User: The target is an ArsR/SmtB family transcription factor from an unclassified Methanobrevibacter.

Target sequence: MGCKTRRDIINLLREEPMFVSEISNELDIGQKAIIAHLRAMEDIGILNSSYKKILRGRPRKYYDLQNEVNIHITINRNNFDVQFTDDMLNTLQLPSGDEWSKLLDIEKRIDDGQLEAIDELKNQIRLYGNLLERAEYILERTMKRR

Starting minibinder: DYSITLSLEGIFDLIRAAEEEAGEEERARAAEYAAALERAAERAGNLSERQQRFVFFLYGLVLDAFEDFERRRRRQ

A model of the two together, with the target as the first chain:
Amino acid sequence: MGCKTRRDIINLLREEPMFVSEISNELDIGQKAIIAHLRAMEDIGILNSSYKKILRGRPRKYYDLQNEVNIHITINRNNFDVQFTDDMLNTLQLPSGDEWSKLLDIEKRIDDGQLEAIDELKNQIRLYGNLLERAEYILERTMKRR
Amino acid sequence: DYSITLSLEGIFDLIRAAEEEAGEEERARAAEYAAALERAAERAGNLSERQQRFVFFLYGLVLDAFEDFERRRRRQ
């Protein structure tokens, strides 16, 4: 069910980059469901998004396929290695799945108009700040001992 | 010593072939890609969490596409 929709989105984007509304109309599926699939695939690295300026109003978000990723799998007697050629997979490792999923849920709830989720986001920001401060302290202390 | 290179474009080609009339050659390539992705996923200790999610997602895409293709083919 959801897997089929994601394949259909990929096949549409093989032809050209598209806005959410265009994908929704072509597949006859509501925009909220399409957005959820697009965000998940962008998060994984299958899609890219950009903003396109239009004559009136704010820029609109459109999606395109990521085509520049190769996976090199090497197997020998003492080694198994998997290498990715895309900078996005080598530059910033996202947080663990649980923490990332929490932020995605908060974002979705805010987008749905559940404004109490803003307070939850503020609390998460404070938590991340405290964790960052502690990590920086540990690093600075360790570097001074060397 | 064995190595294979998979591309997103190649994965997308297989998915499109499964929606059309995938031949024996495309089905064999899909099996080869799925096997390679499965081996990569089984080596979780060598991959970051994001890399694991990426590999598992591609694995699921290929398997699901060709299971649906085989289901349609049997009904005909």

Advisor: All structures and binding effects discussed here come from computation, not measurement.

User: What does I4Y+R16K do to the starting binder?

Advisor: I4Y+R16K is predicted to impair binding. In the binder's strand, Y4 keeps the backbone hydrogen bond to target I73 but loses isoleucine's packing against it. In helix 1, K16 only grazes target R14, where R16 rested despite their like charges. Either loss could matter, and the starting design stays the baseline.

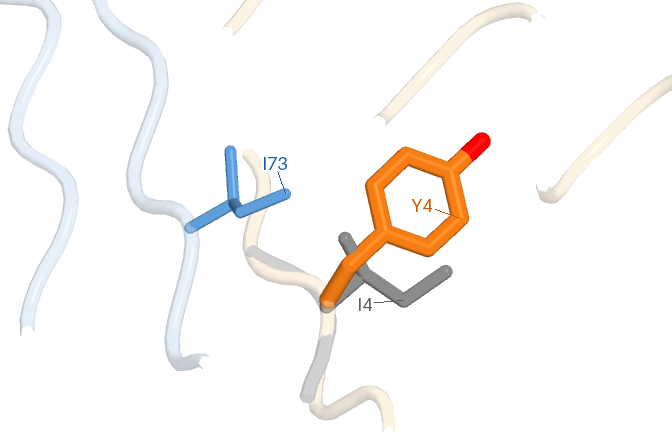
I4Y beside target I73, with the old side chain gray, the new one orange and target residues blue. Only one of the repeated predictions is pictured each time, with dashes for its possible hydrogen bonds; some don't hold up in repeat predictions, and the text doesn't count them.

User: How about Y2R+F54I?

Advisor: This design is expected to be a much weaker binder. F54, in binder helix 3, lies against a hydrophobic patch of target I44, G45, I46, V69, I71, F84 and L89, whereas the shorter, branched I54 reaches only F84. Strand residue R2 keeps its backbone bond to target I75 without tyrosine's packing. Both swaps remove nonpolar contact, a likely cause.

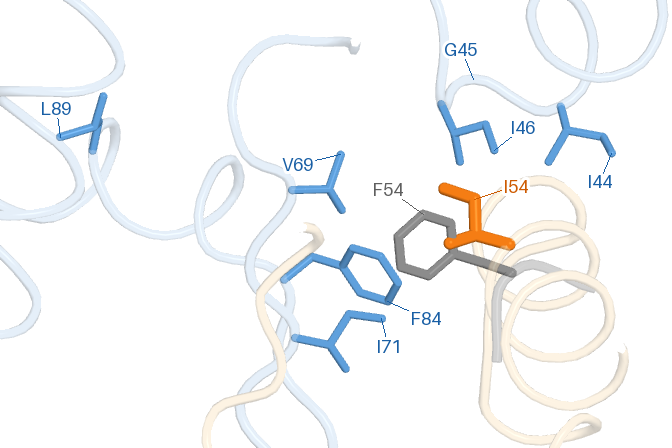
F54I among target I44, G45, I46, V69, I71, F84 and L89.

User: And F12Y+F54Q?

Advisor: The pair is predicted to bind far worse. Y12, in binder helix 1, preserves phenylalanine's contacts with target I10, R14 and L65. Binder Q54 hydrogen-bonds to the target I44 backbone but retains packing only with F84. A polar amide in that greasy patch is the more visible suspect, though the added hydroxyl of Y12 cannot be cleared.

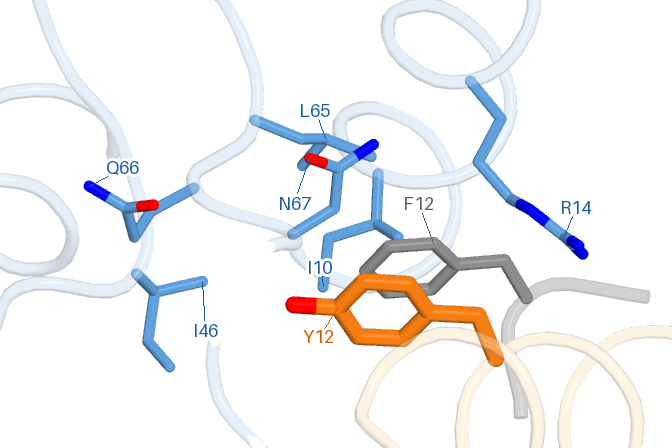
F12Y with target I10, R14, L65 and their neighbours.

User: What happens with S3H+F54M?

Advisor: S3H+F54M is predicted to improve binding and becomes the baseline. On the binder strand, H3 hydrogen-bonds to target T74, which serine hardly reached. Binder M54 covers less than phenylalanine did but holds target G45, I46 and F84. Being flexible and nonpolar, methionine may fit where isoleucine and glutamine do not. Contacts also form between the binder's loop and target V82 and F84. Neither swap can be credited alone.

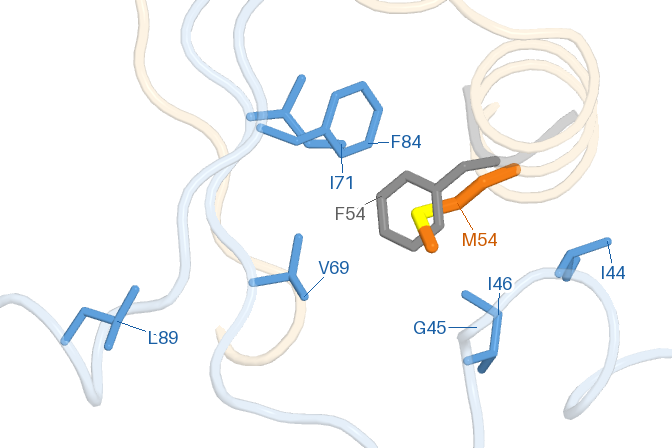
F54M with target G45, I46, F84 and surrounding residues.

User: What comes of R16H+L37V?

Advisor: It is predicted to impair binding severely. In the baseline, binder R16 leans on target R14 and forms a salt bridge with E15, while L37 in binder helix 2 just brushes target I71. The variant cannot be placed reliably, so there are no new contacts to explain the drop.

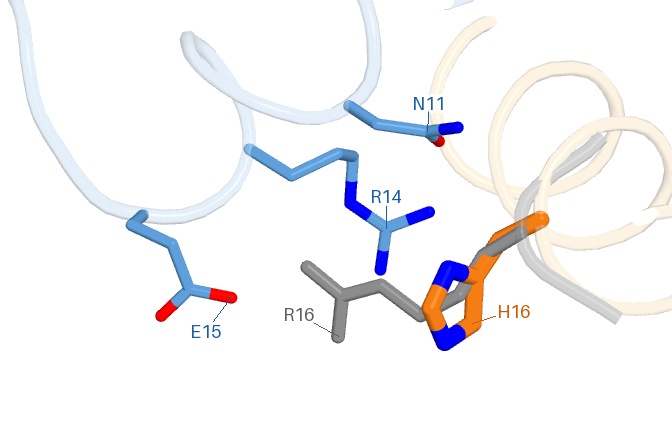
R16H laid onto the earlier design's pose, near target N11, R14 and E15.

User: How does A40V+F57M fare?

Advisor: It is expected to be a stronger binder, and both swaps carry forward. In binder helix 2, V40 settles against target I73 and V82, which alanine scarcely reached. In helix 3, M57 keeps target I44 but makes less extensive contact than phenylalanine, which also met R6, M41 and I46. Valine filling a hydrophobic gap is a plausible explanation, although its effect is not isolated.

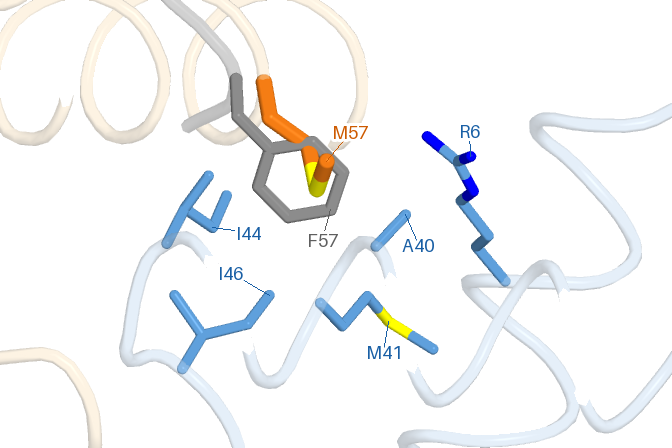
F57M beside target R6, A40, M41, I44 and I46.

User: What about L6I+E9R?

Advisor: This design is predicted to bind better, making it the baseline. Strand residue I6 keeps the backbone bond to target I71. In helix 1, E9 simply rested against target N67; R9 also hydrogen-bonds to that residue's backbone and forms a salt bridge with target E68. A positive hydrogen-bond donor may suit this loop better than an acid, though I6 could contribute too.

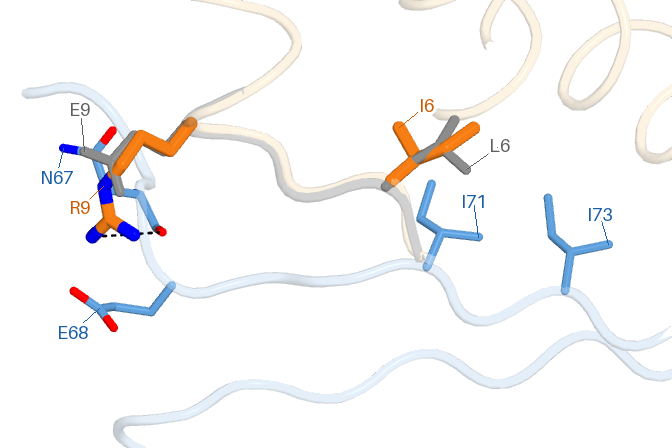
L6I+E9R with target N67, E68, I71 and I73.

User: And I15P+E19T?

Advisor: A much weaker binder is expected. In binder helix 1, P15 largely gives up isoleucine's packing against target R7, and T19 loses glutamate's salt bridges to target K4 and R7. Proline also lacks the backbone NH that a helix uses, so distortion may compound the lost charge pairing.

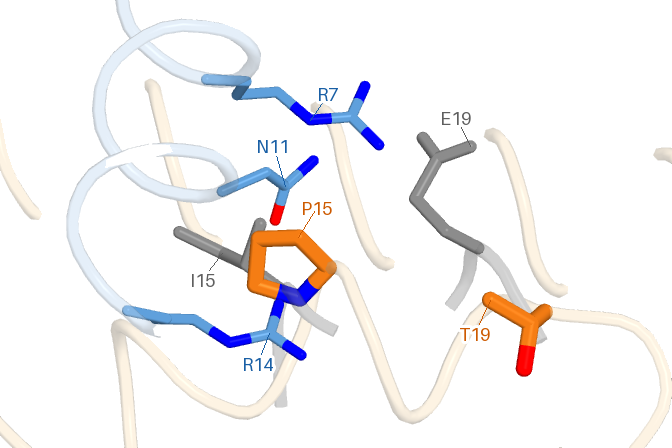
I15P+E19T near target R7, N11 and R14, with the old binder laid onto the new pose.

User: What does L8F+F12R do?

Advisor: These helix 1 swaps are predicted to impair binding greatly. Binder L8 sat against target Q66 and V69. F8 keeps the V69 backbone bond but moves onto target I10, I46 and L65, the patch binder F12 occupied. R12 retains target L65 and hydrogen-bonds to N67. Salt bridges to target R14, E15 and E68 disappear, suggesting that the rearrangement unsettles the helix's fit.

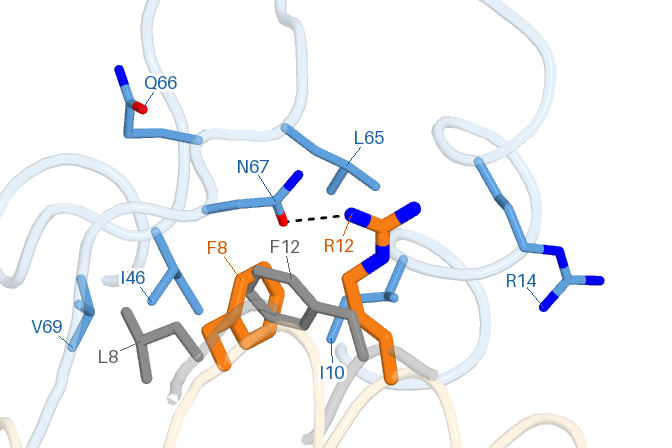
L8F+F12R with target I10, I46, L65, N67, V69 and nearby residues.

User: How does Q51H+L61A compare?

Advisor: It is predicted to bind far worse. In binder helix 3, H51 meets target F84 as glutamine did, while A61 loses leucine's faint contacts around target R7, I10 and I46. Such small changes hardly explain the size of the drop. Leucine may support nearby packing, since binder M54 also loses target I44.

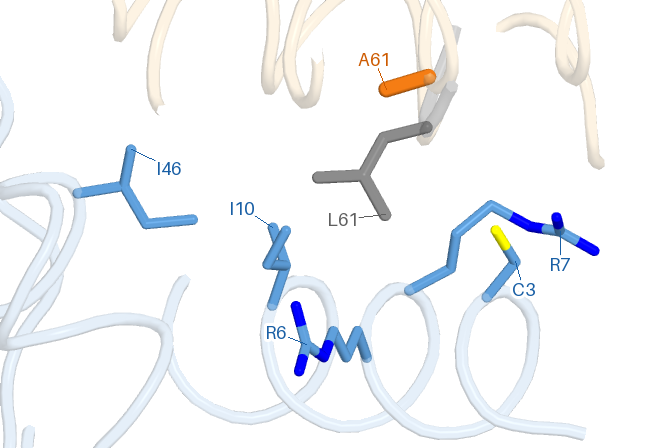
L61A near target C3, R6, R7, I10 and I46.

User: What about L8Q+E19A?

Advisor: L8Q+E19A is expected to be a far weaker binder. Binder Q8 adds a hydrogen bond to the target V69 backbone and trades Q66 for I46, putting a polar group among hydrophobic side chains. Binder A19 cannot form salt bridges with target K4 and R7. Both E19 replacements accompany large setbacks, which suggests the charge matters, though neither comes alone.

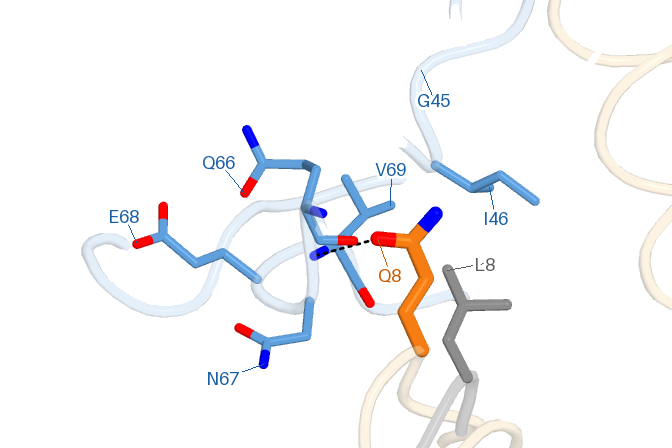
L8Q beside target I46, Q66, V69 and their neighbours.

User: And L37E+V55I?

Advisor: The swaps are predicted to impair binding sharply. Binder L37 and helix 3 residue V55 only skim target I71 and F84, respectively, and the variant has no trustworthy pose to interpret. Both designs that replace L37 end this way, so it may support the binder's own fold, but that is tentative.

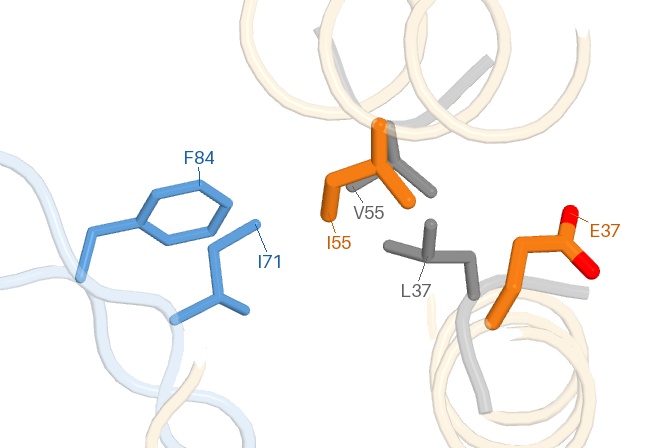
L37E+V55I laid onto the earlier design's pose, near target I71 and F84.

User: What is the effect of D1S+H3R?

Advisor: It is predicted to bind about as well, so the baseline stays. At the binder's tip, S1 adds a hydrogen bond to target N76, which D1 already touched. Binder R3 exchanges histidine's bond to target T74 for a salt bridge with E136. Gains and losses, including some packing elsewhere, may cancel.

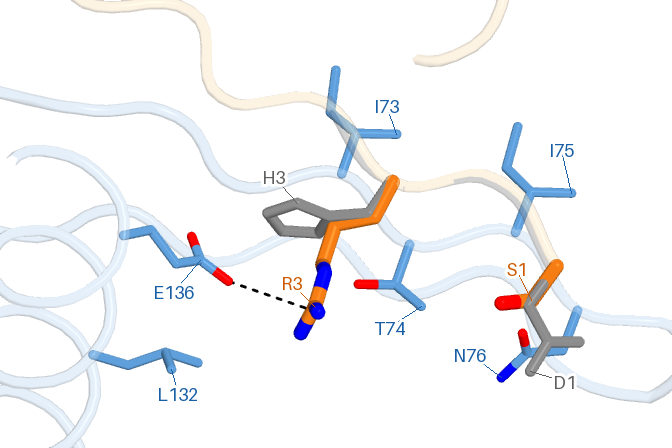
D1S+H3R near target T74, N76 and E136, with the old binder laid onto the new pose.

User: How about Y2F+V40S?

Advisor: This design is predicted to bind much worse. Binder F2 keeps tyrosine's backbone bond and packing with target I75. The small, polar S40 retains target F80 but lets go of I73 and V82, and binder I4 also loses its packing against I73. That points toward a need for nonpolar bulk at position 40, without ruling out Y2F.

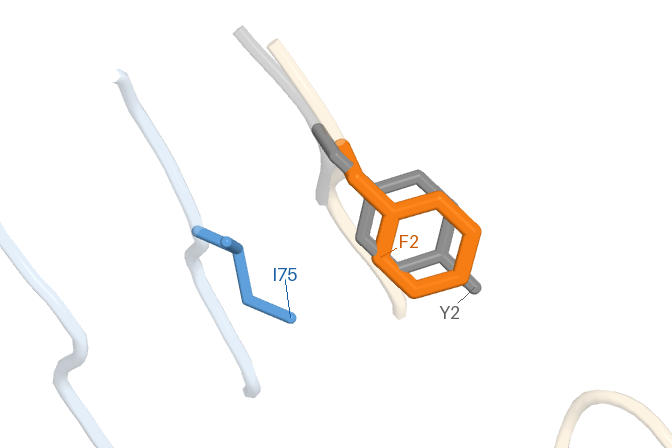
Y2F beside target I75.

User: What happens with R43H+L47V?

Advisor: Predicted binding is essentially unchanged, and neither swap is kept. In binder helix 2, H43 lies against target F80 as arginine did. Loop residue V47 holds target V82 but loses leucine's contact with F84. The salt bridge from binder R9 to target E68 vanishes here, as it does with D1S+H3R, so it appears dispensable.

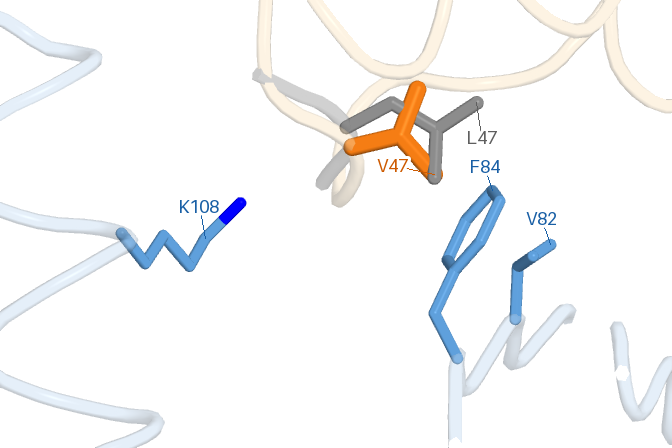
L47V near target V82, F84 and K108, with the old binder laid onto the new pose.

User: How does F12L+M54Q fare?

Advisor: It is predicted to impair binding substantially. Binder L12 keeps target I10 and reaches R14, but gives up the phenyl ring's contacts with I46 and L65. Binder Q54 hydrogen-bonds to the target I44 backbone in place of methionine's packing against I44, G45 and F84. Glutamine here again accompanies a large drop, suggesting that a hydrogen bond cannot replace nonpolar contact, although position 12 also changes both times.

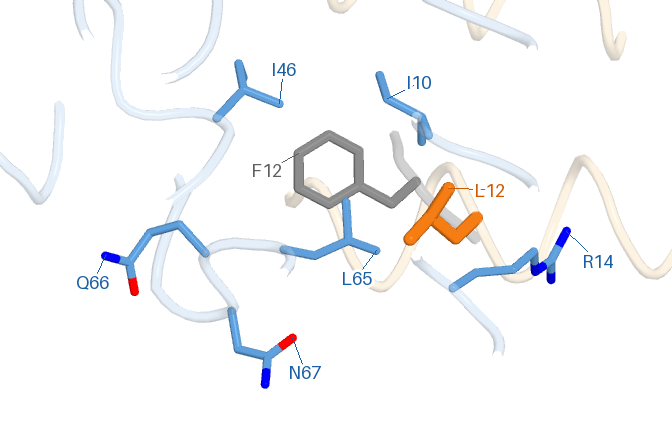
F12L with target I10, R14, I46, L65 and nearby residues.

User: And N46L+A65S?

Advisor: N46L+A65S is expected to be a weaker binder. Binder loop position 46 stays peripheral, grazing target F80 instead of V82. In helix 3, S65 loses most of alanine's contact with target R7. Serine's polarity and lower helix propensity may play a part, but the contacts offer only a thin explanation.

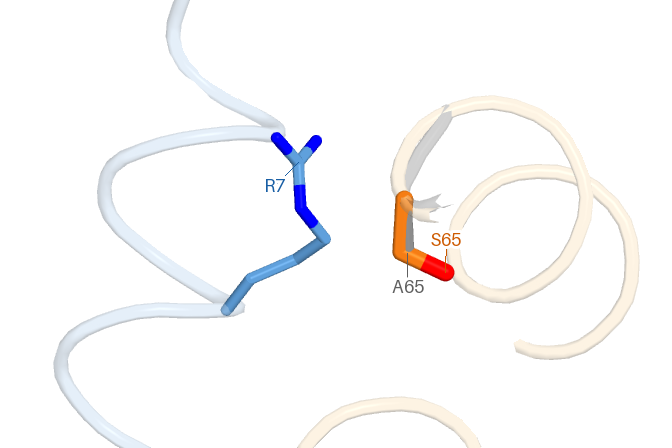
A65S beside target R7.

User: Which design is best overall?

Advisor: The best predicted binder carries S3H+L6I+E9R+A40V+F54M+F57M and is expected to be far stronger than the start, with a confidently modelled interface.

Its sequence: DYHITISLRGIFDLIRAAEEEAGEEERARAAEYAAALERVAERAGNLSERQQRMVFMLYGLVLDAFEDFERRRRRQ

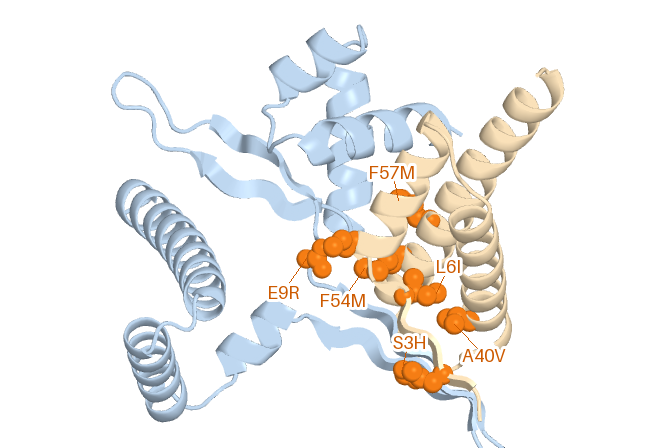
The whole final complex, with the target pale blue, the binder pale orange and the side chains that differ from the start as orange spheres.

User: What does this target want from a binder?

Advisor: The predictions favor a binder whose positions 2, 4, 6 and 8 pair through the backbone with target I75, I73, I71 and V69, with an aromatic side chain at 2 and aliphatic ones at the others. They also favor nonpolar cover nearby: binder F12 on target I10, I46 and L65, binder V40 on target I73, F80 and V82, and methionines at 54 and 57 across target I44, I46 and F84. Around the edge, binder acids E19, D64 and D68 meet target R7, while binder R9 bonds to the target N67 backbone. Binder positions 1, 3, 43 and 47 appear to tolerate some change.

Because the swaps come in pairs, each preference is an inference. With that caveat, the predictions argue against proline in helix 1, losing the acid at 19, replacing L37, shrinking L61, or putting polar side chains at binder positions 8, 12, 40 and 54.